Side-chain replacements in a nanobody designed against a DUF5640 domain-containing protein

Target, a DUF5640 domain-containing protein from Gammaproteobacteria: MNHLTRSYKLFAVVCLSAFLFACASTPNYSEYILGQWDTEISGFPITLEYSDTEISVIGFGQSIPYVLEGNTISFEFQGMQVSTIEIVSDNEMVHTNTTTQAEQTMKRKL

Starting nanobody: QVQLVESGGGPVEAGGSLRLSCAASGRPPKRYVMAWFRQAPGKEREFLSVLLGNGIILSIADSVKGRFTMSRDPAKITVYLQMNGLKPEDTAVYYCAAVEYSGDIDYLDASDYADWGQGTQVTVSS

Folding the sequences together gives this model.
């Protein structure tokens, strides 16, 4: 009885603490993605830049508008591209293409 | 050393089409970026298109968007420029250019490219 009661109370506290930390640490994706990010495309180390409305590839002089809804980003590039964003840390995110399930790791450029 | 050789130029009537080829020979680096430029008489070289990886086109000039398409033969280091709906203002010497990828390069800037072909003349008559 006492052991089970302590386990339930500890579980409830841990769940509440995890909920509070998740709420407090949940980033605004639109602010989080801004700036320059290093990634790899076909073996090439590419830097992408996200503005509040567009994605560009540094050195290639083009930008493409994107739409961000929650953790889902979409843009037209050789067809409609739709990905979900996973935040790994302040300086690392992973985009997963919803059609192909391909993952693309991006590291924030200082 | 890498040598680039363009071919496929020539005279064409307005509204016509041409396909340019650029073959690379020698020992190109693994991360080779290839582009098309053109130079009309009395003008500076104009960026047209740049291709990365397995045919990913990273940029194309607005003046030719919708009419020109760049592509690559994945089995060889050969790039193509398909030119449709040609106009007299497309008359120029067309150049293939290439460089090893670097994060510090402006790929629209002709001065940043290390390897150049001799050019192929395209002349569009009205």

The site centres on two largely nonpolar stretches of the target, G43 to I46 and G59 to Q62, with F77 nearby. Residues are numbered sequentially along each chain, not by an antibody scheme. All structures and effects described here are computational predictions, untested by experiment. Each mutant is made from, and compared with, the parent sequence, meaning the best design up to that point.

V33W replaces a CDR1 valine that only grazes target F44. After this replacement, the binder is predicted to show a large loss in affinity. No reliable bound arrangement emerges, possibly because the bulky indole does not fit where the valine sits.

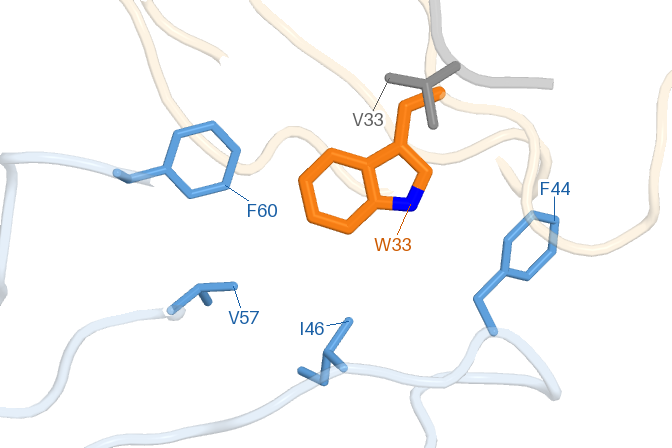
Binder V33W with target F44, I46, V57 and F60; in close-ups the old side chain is gray, the new one orange and target residues blue. Dashes in these pictures mark polar contacts in a single prediction; the text follows the consensus of the predictions, so the two can differ.

P28I changes a CDR1 proline that has no persistent contact with the target. The mutant is expected to bind about as well as the parent sequence and is not kept. Isoleucine finds no partner either, which suggests that the position lies outside the interface.

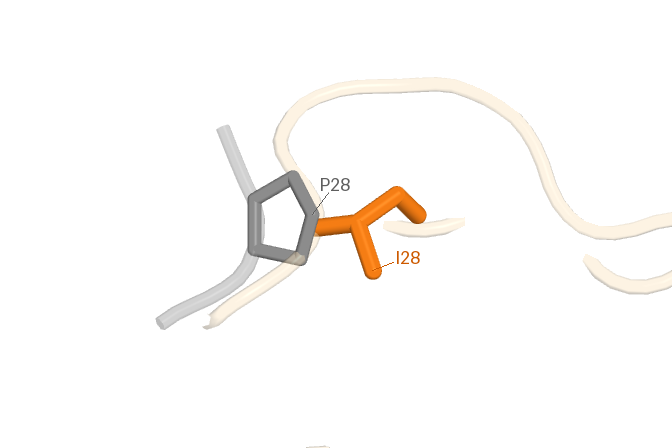
Binder P28I, with no target residue close enough to draw.

G53V adds a side chain to a CDR2 glycine that lightly brushes target S42 and F44. In the model, this is a loss for binding. The valine rests against target I41, S42 and F44, but binder L58 leaves target F60 as other CDR2 contacts shift. Fitting a branched residue here may cost the loop more than the added packing returns.

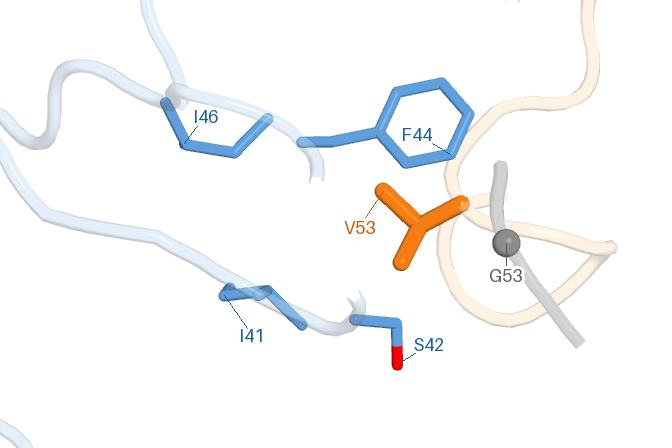
Binder G53V with target I41, S42, F44 and I46.

S59N alters a CDR2 serine that hydrogen-bonds to the backbone of target F60 and lies against Q62. Predicted affinity stays about level, and the serine is retained. Asparagine bonds to the backbone of target F60 and G61, while binder I60 loses its backbone bond to target Q62, so gains and losses may cancel.

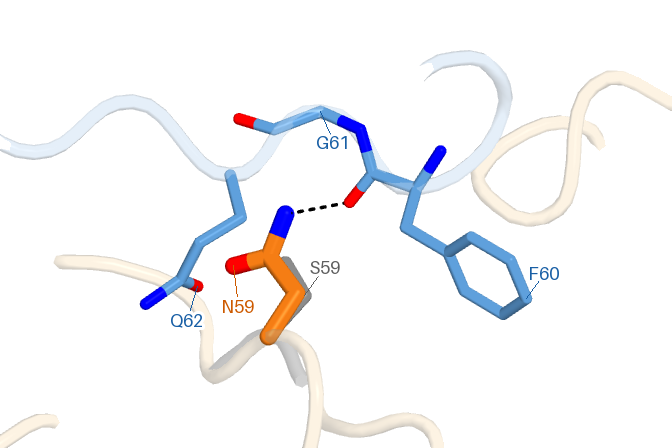
Binder S59N with target F60, G61 and Q62.

G103K replaces a CDR3 glycine with no stable target contact. The replacement is computed to be affinity-enhancing and enters the parent sequence. The lysine forms a salt bridge with target D38 and lies along P45. Pairing its charged tip and packing its long stem apparently outweigh the nearby positive charge of target K109.

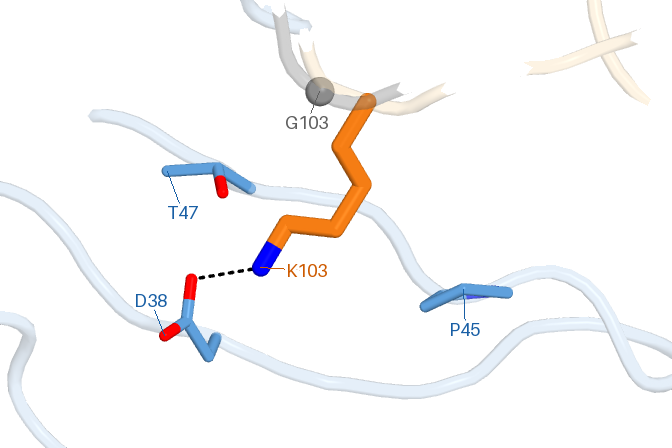
Binder G103K with target D38, P45 and T47.

D106P changes a CDR3 aspartate in marginal contact with target G59. The modelled grip on the target loosens sharply. The mutant cannot be placed with confidence, and so slight a contact does not explain why. Proline restricts the backbone and may disturb the loop in this particular sequence.

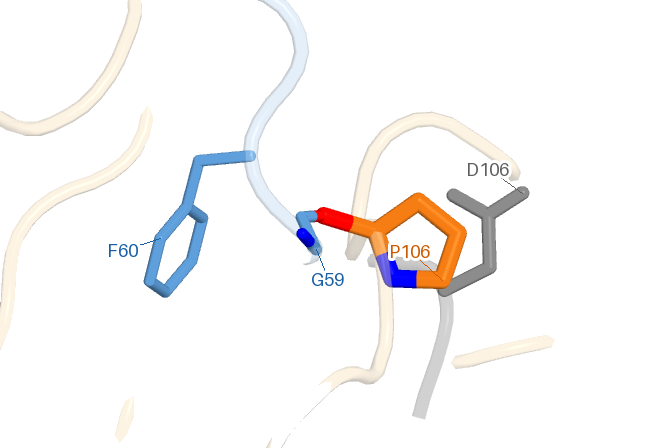
Binder D106P with target G59 and F60.

N54S in CDR2 and D112E in CDR3 together replace residues that do not steadily touch the target. After both replacements, the binder is predicted to gain affinity, and both are carried forward. S54 hydrogen-bonds to target S42, E112 remains unengaged, and binder I56 and L58 return to target F77 and F60, respectively. The new bond is a plausible contributor, but neither replacement is tested alone.

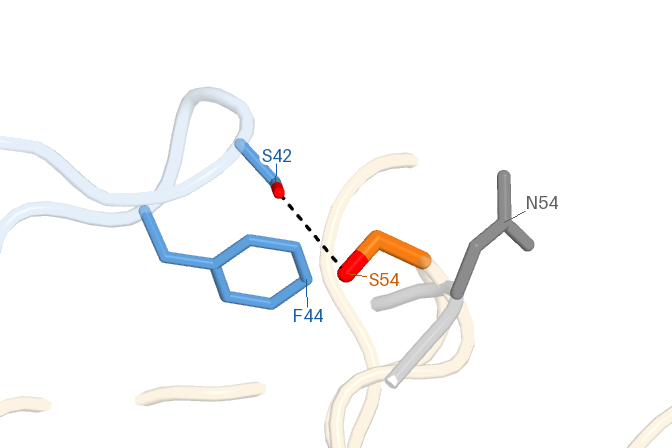
Binder N54S with target S42 and F44, the old binder laid onto the new pose.

V50Y enlarges a CDR2 valine that sits against target F60. The mutant is expected to bind far worse. It has no dependable pose, probably because the space beside the target's phenyl ring suits a small aliphatic group and cannot hold tyrosine.

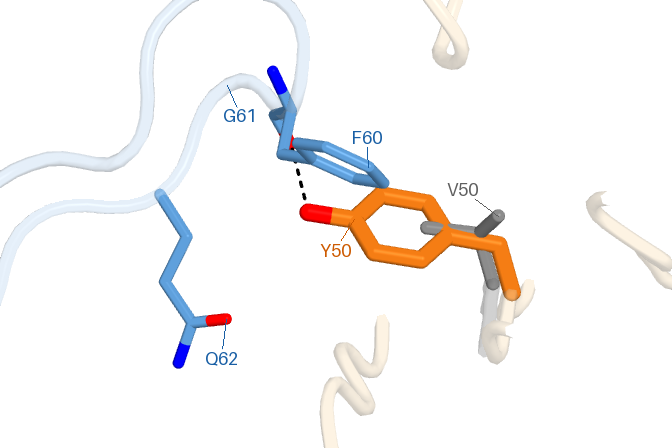
Binder V50Y with target F60, G61 and Q62.

S59H is combined with L108A. Binder S59 touches and hydrogen-bonds to target F60 and Q62, while L108 in CDR3 covers target F60 and G61. In the model, the pair is a large loss for binding. Histidine keeps contact but forms none of those bonds, and alanine only skims target G59. Lost polar anchoring, lost cover over F60, or both could be responsible.

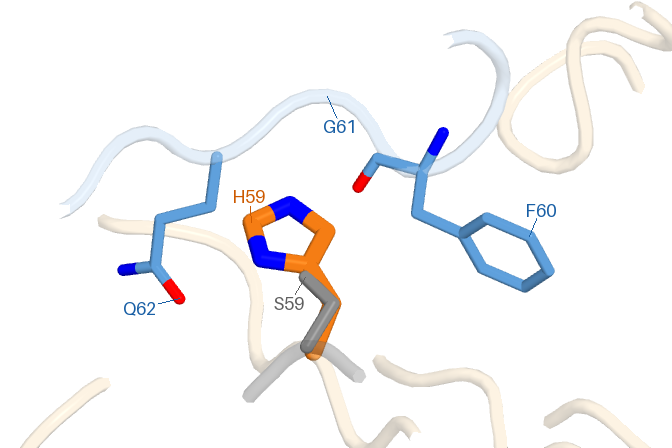
Binder S59H with target F60, G61 and Q62.

Y107E replaces a CDR3 tyrosine that leans on target F60 and makes a backbone-to-backbone hydrogen bond with G59. Predicted affinity falls steeply. No convincing complex results, suggesting that a carboxylate is a poor substitute for an aromatic ring on this nonpolar surface.

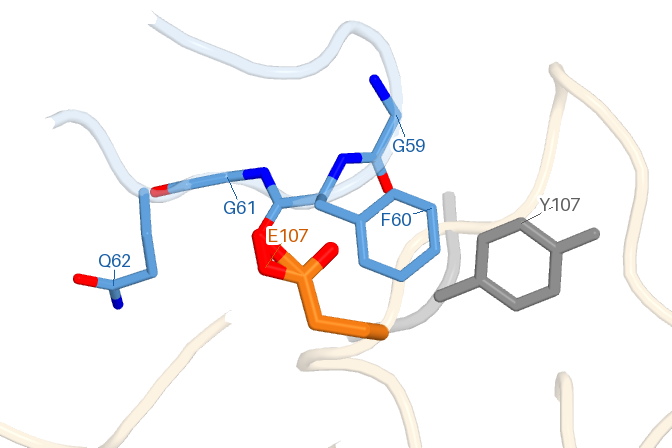
Binder Y107E with target G59, F60, G61 and Q62.

L58M changes a CDR2 leucine nestled against target V57, F60 and F77. The replacement is computed to be affinity-enhancing and is kept. Methionine itself only brushes target Q62, while binder I56 moves from target F77 to I41 and S42, and binder I57 reaches target I46. The methionine's own contacts do not explain the gain, though its flexibility may let its neighbours settle better.

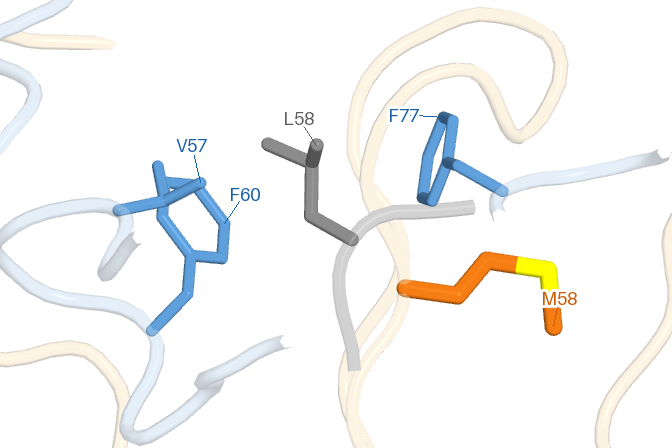
Binder L58M with target V57, F60 and F77.

Y107D replaces the CDR3 tyrosine, which now lies against both G59 and F60 of the target. The modelled grip loosens greatly. Aspartate keeps the backbone bond to target G59, still touches F60 and adds a bond to the G61 backbone. As with glutamate, the likely cost is trading a broad ring for a charge that is hard to bury.

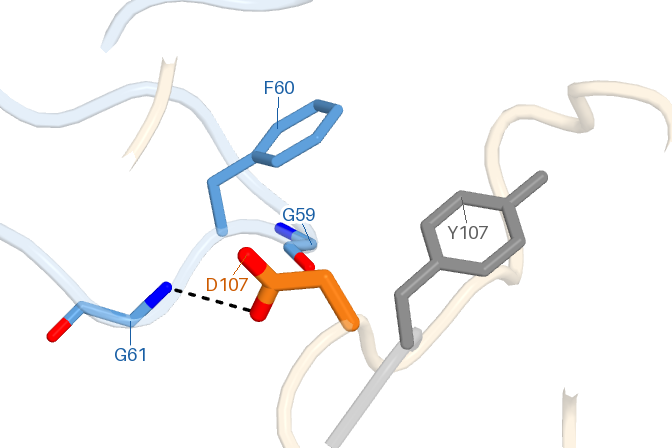
Binder Y107D with target G59, F60 and G61.

R31K is paired with K103G. Binder R31 in CDR1 bonds to the backbone of target G43 and touches F44, while K103 pairs with target D38 and contacts P45 and I46. After these replacements, the binder is predicted to lose much of its affinity. K31 preserves the arginine's contacts, whereas G103 gives up the salt bridge and packing, and binder D104 loses a hydrogen bond to target T47. This points to position 103, in line with the earlier effect of G103K alone.

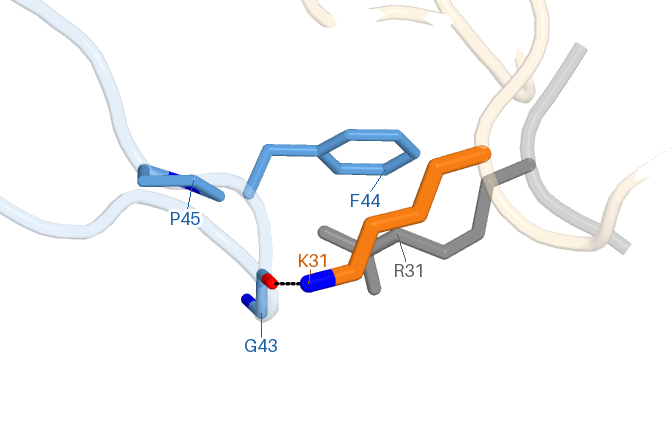
Binder R31K, made alongside K103G, with target G43, F44 and P45.

R31K, I57V and D106P are made together. Binder R31 engages target G43 and F44, I57 in CDR2 contacts target I46, V57 and F60, and D106 grazes target G59. The mutant is expected to bind better and becomes the parent sequence. K31 keeps the bond to target G43, the new valine only skims target F77 and Q78, and P106 stays marginal. Meanwhile, binder I56 and M58 settle onto target F77 and V57, respectively. No single replacement can be credited, but the proline that was harmful in an earlier background is accommodated here, so its effect seems to depend on the surrounding sequence.

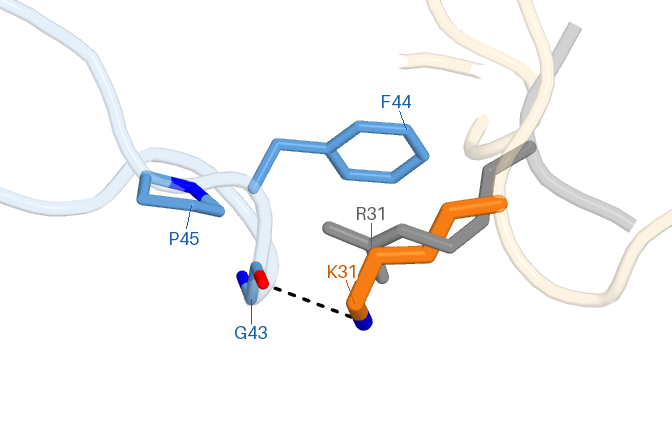
Binder R31K, made alongside I57V and D106P, with target G43, F44 and P45.

Y101N replaces a CDR3 tyrosine that contacts target F44, P45 and F60 and bonds to the P45 backbone. Predicted affinity falls far below that of the parent sequence. No reliable binding mode is found, presumably because asparagine is too short and polar to span the two target phenylalanines.

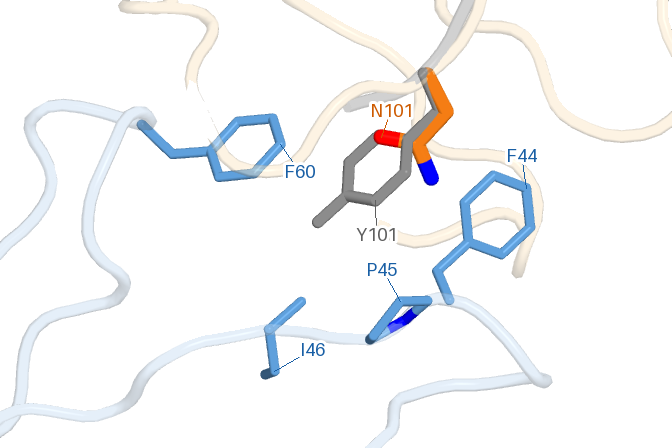
Binder Y101N with target F44, P45, I46 and F60, the mutant laid onto the earlier design's pose.

L52D is combined with P106Q. Binder L52 in CDR2 rests on target F44 and F60, and P106 makes glancing contact with target G59. The pair is computed to be strongly affinity-reducing. Aspartate keeps target F44 but loses F60, glutamine stays peripheral, and binder S54 loses its bond to target S42. A charge beside the aromatic rings is a likely cause, although P106Q may contribute.

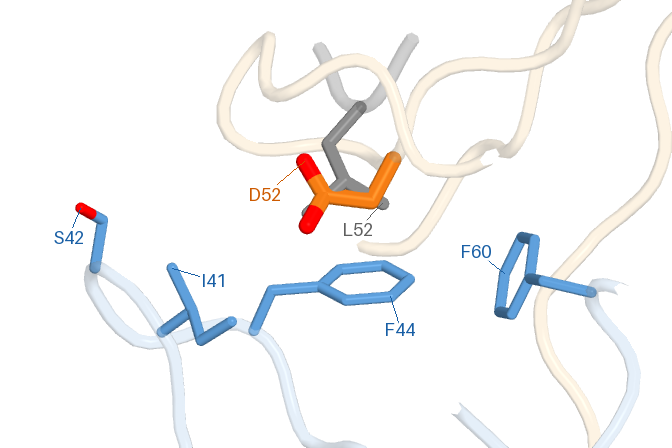
Binder L52D with target I41, S42, F44 and F60.

The best design overall carries R31K, N54S, I57V, L58M, G103K, D106P and D112E. It is predicted to bind far better than the starting nanobody, and its interface is modelled with confidence.

Final nanobody: QVQLVESGGGPVEAGGSLRLSCAASGRPPKKYVMAWFRQAPGKEREFLSVLLGSGIVMSIADSVKGRFTMSRDPAKITVYLQMNGLKPEDTAVYYCAAVEYSKDIPYLDASEYADWGQGTQVTVSS

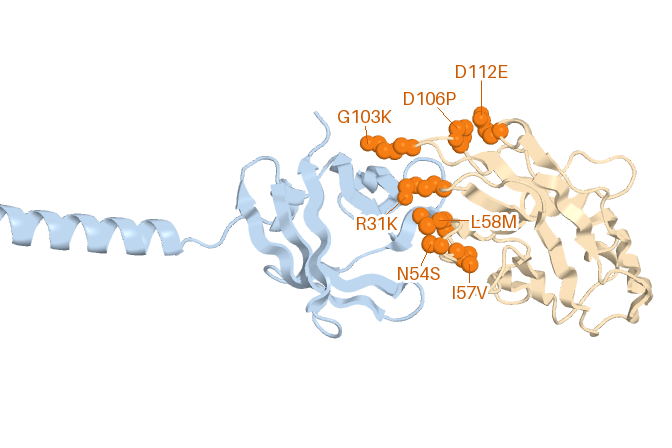
The whole final complex, with the target pale blue, the binder pale orange and side chains that differ from the start as orange spheres.

The predictions favor a binder that covers target F44 and F60 with nonpolar side chains: aromatic rings at binder positions 101 and 107, leucines at 52 and 108, and a compact valine at 50. Binder I56 and M58 extend this surface to target F77 and V57. Around it, they favor hydrogen-bonding residues, namely lysine or arginine at 31 for the target G43 backbone, serine at 54 for target S42, and serine or asparagine at 59 for the target F60 backbone. Charges are favored where they have partners, as with binder K103 at target D38 and binder D104 at target K109.

The predictions disfavor large aromatics at binder positions 33 and 50, valine in place of G53, a short polar residue at 101 and acids at 107. Aspartate at 52, histidine at 59 and alanine at 108 also appear best avoided, although each is seen only in combination, and proline at 106 is acceptable only in a suitable sequence background.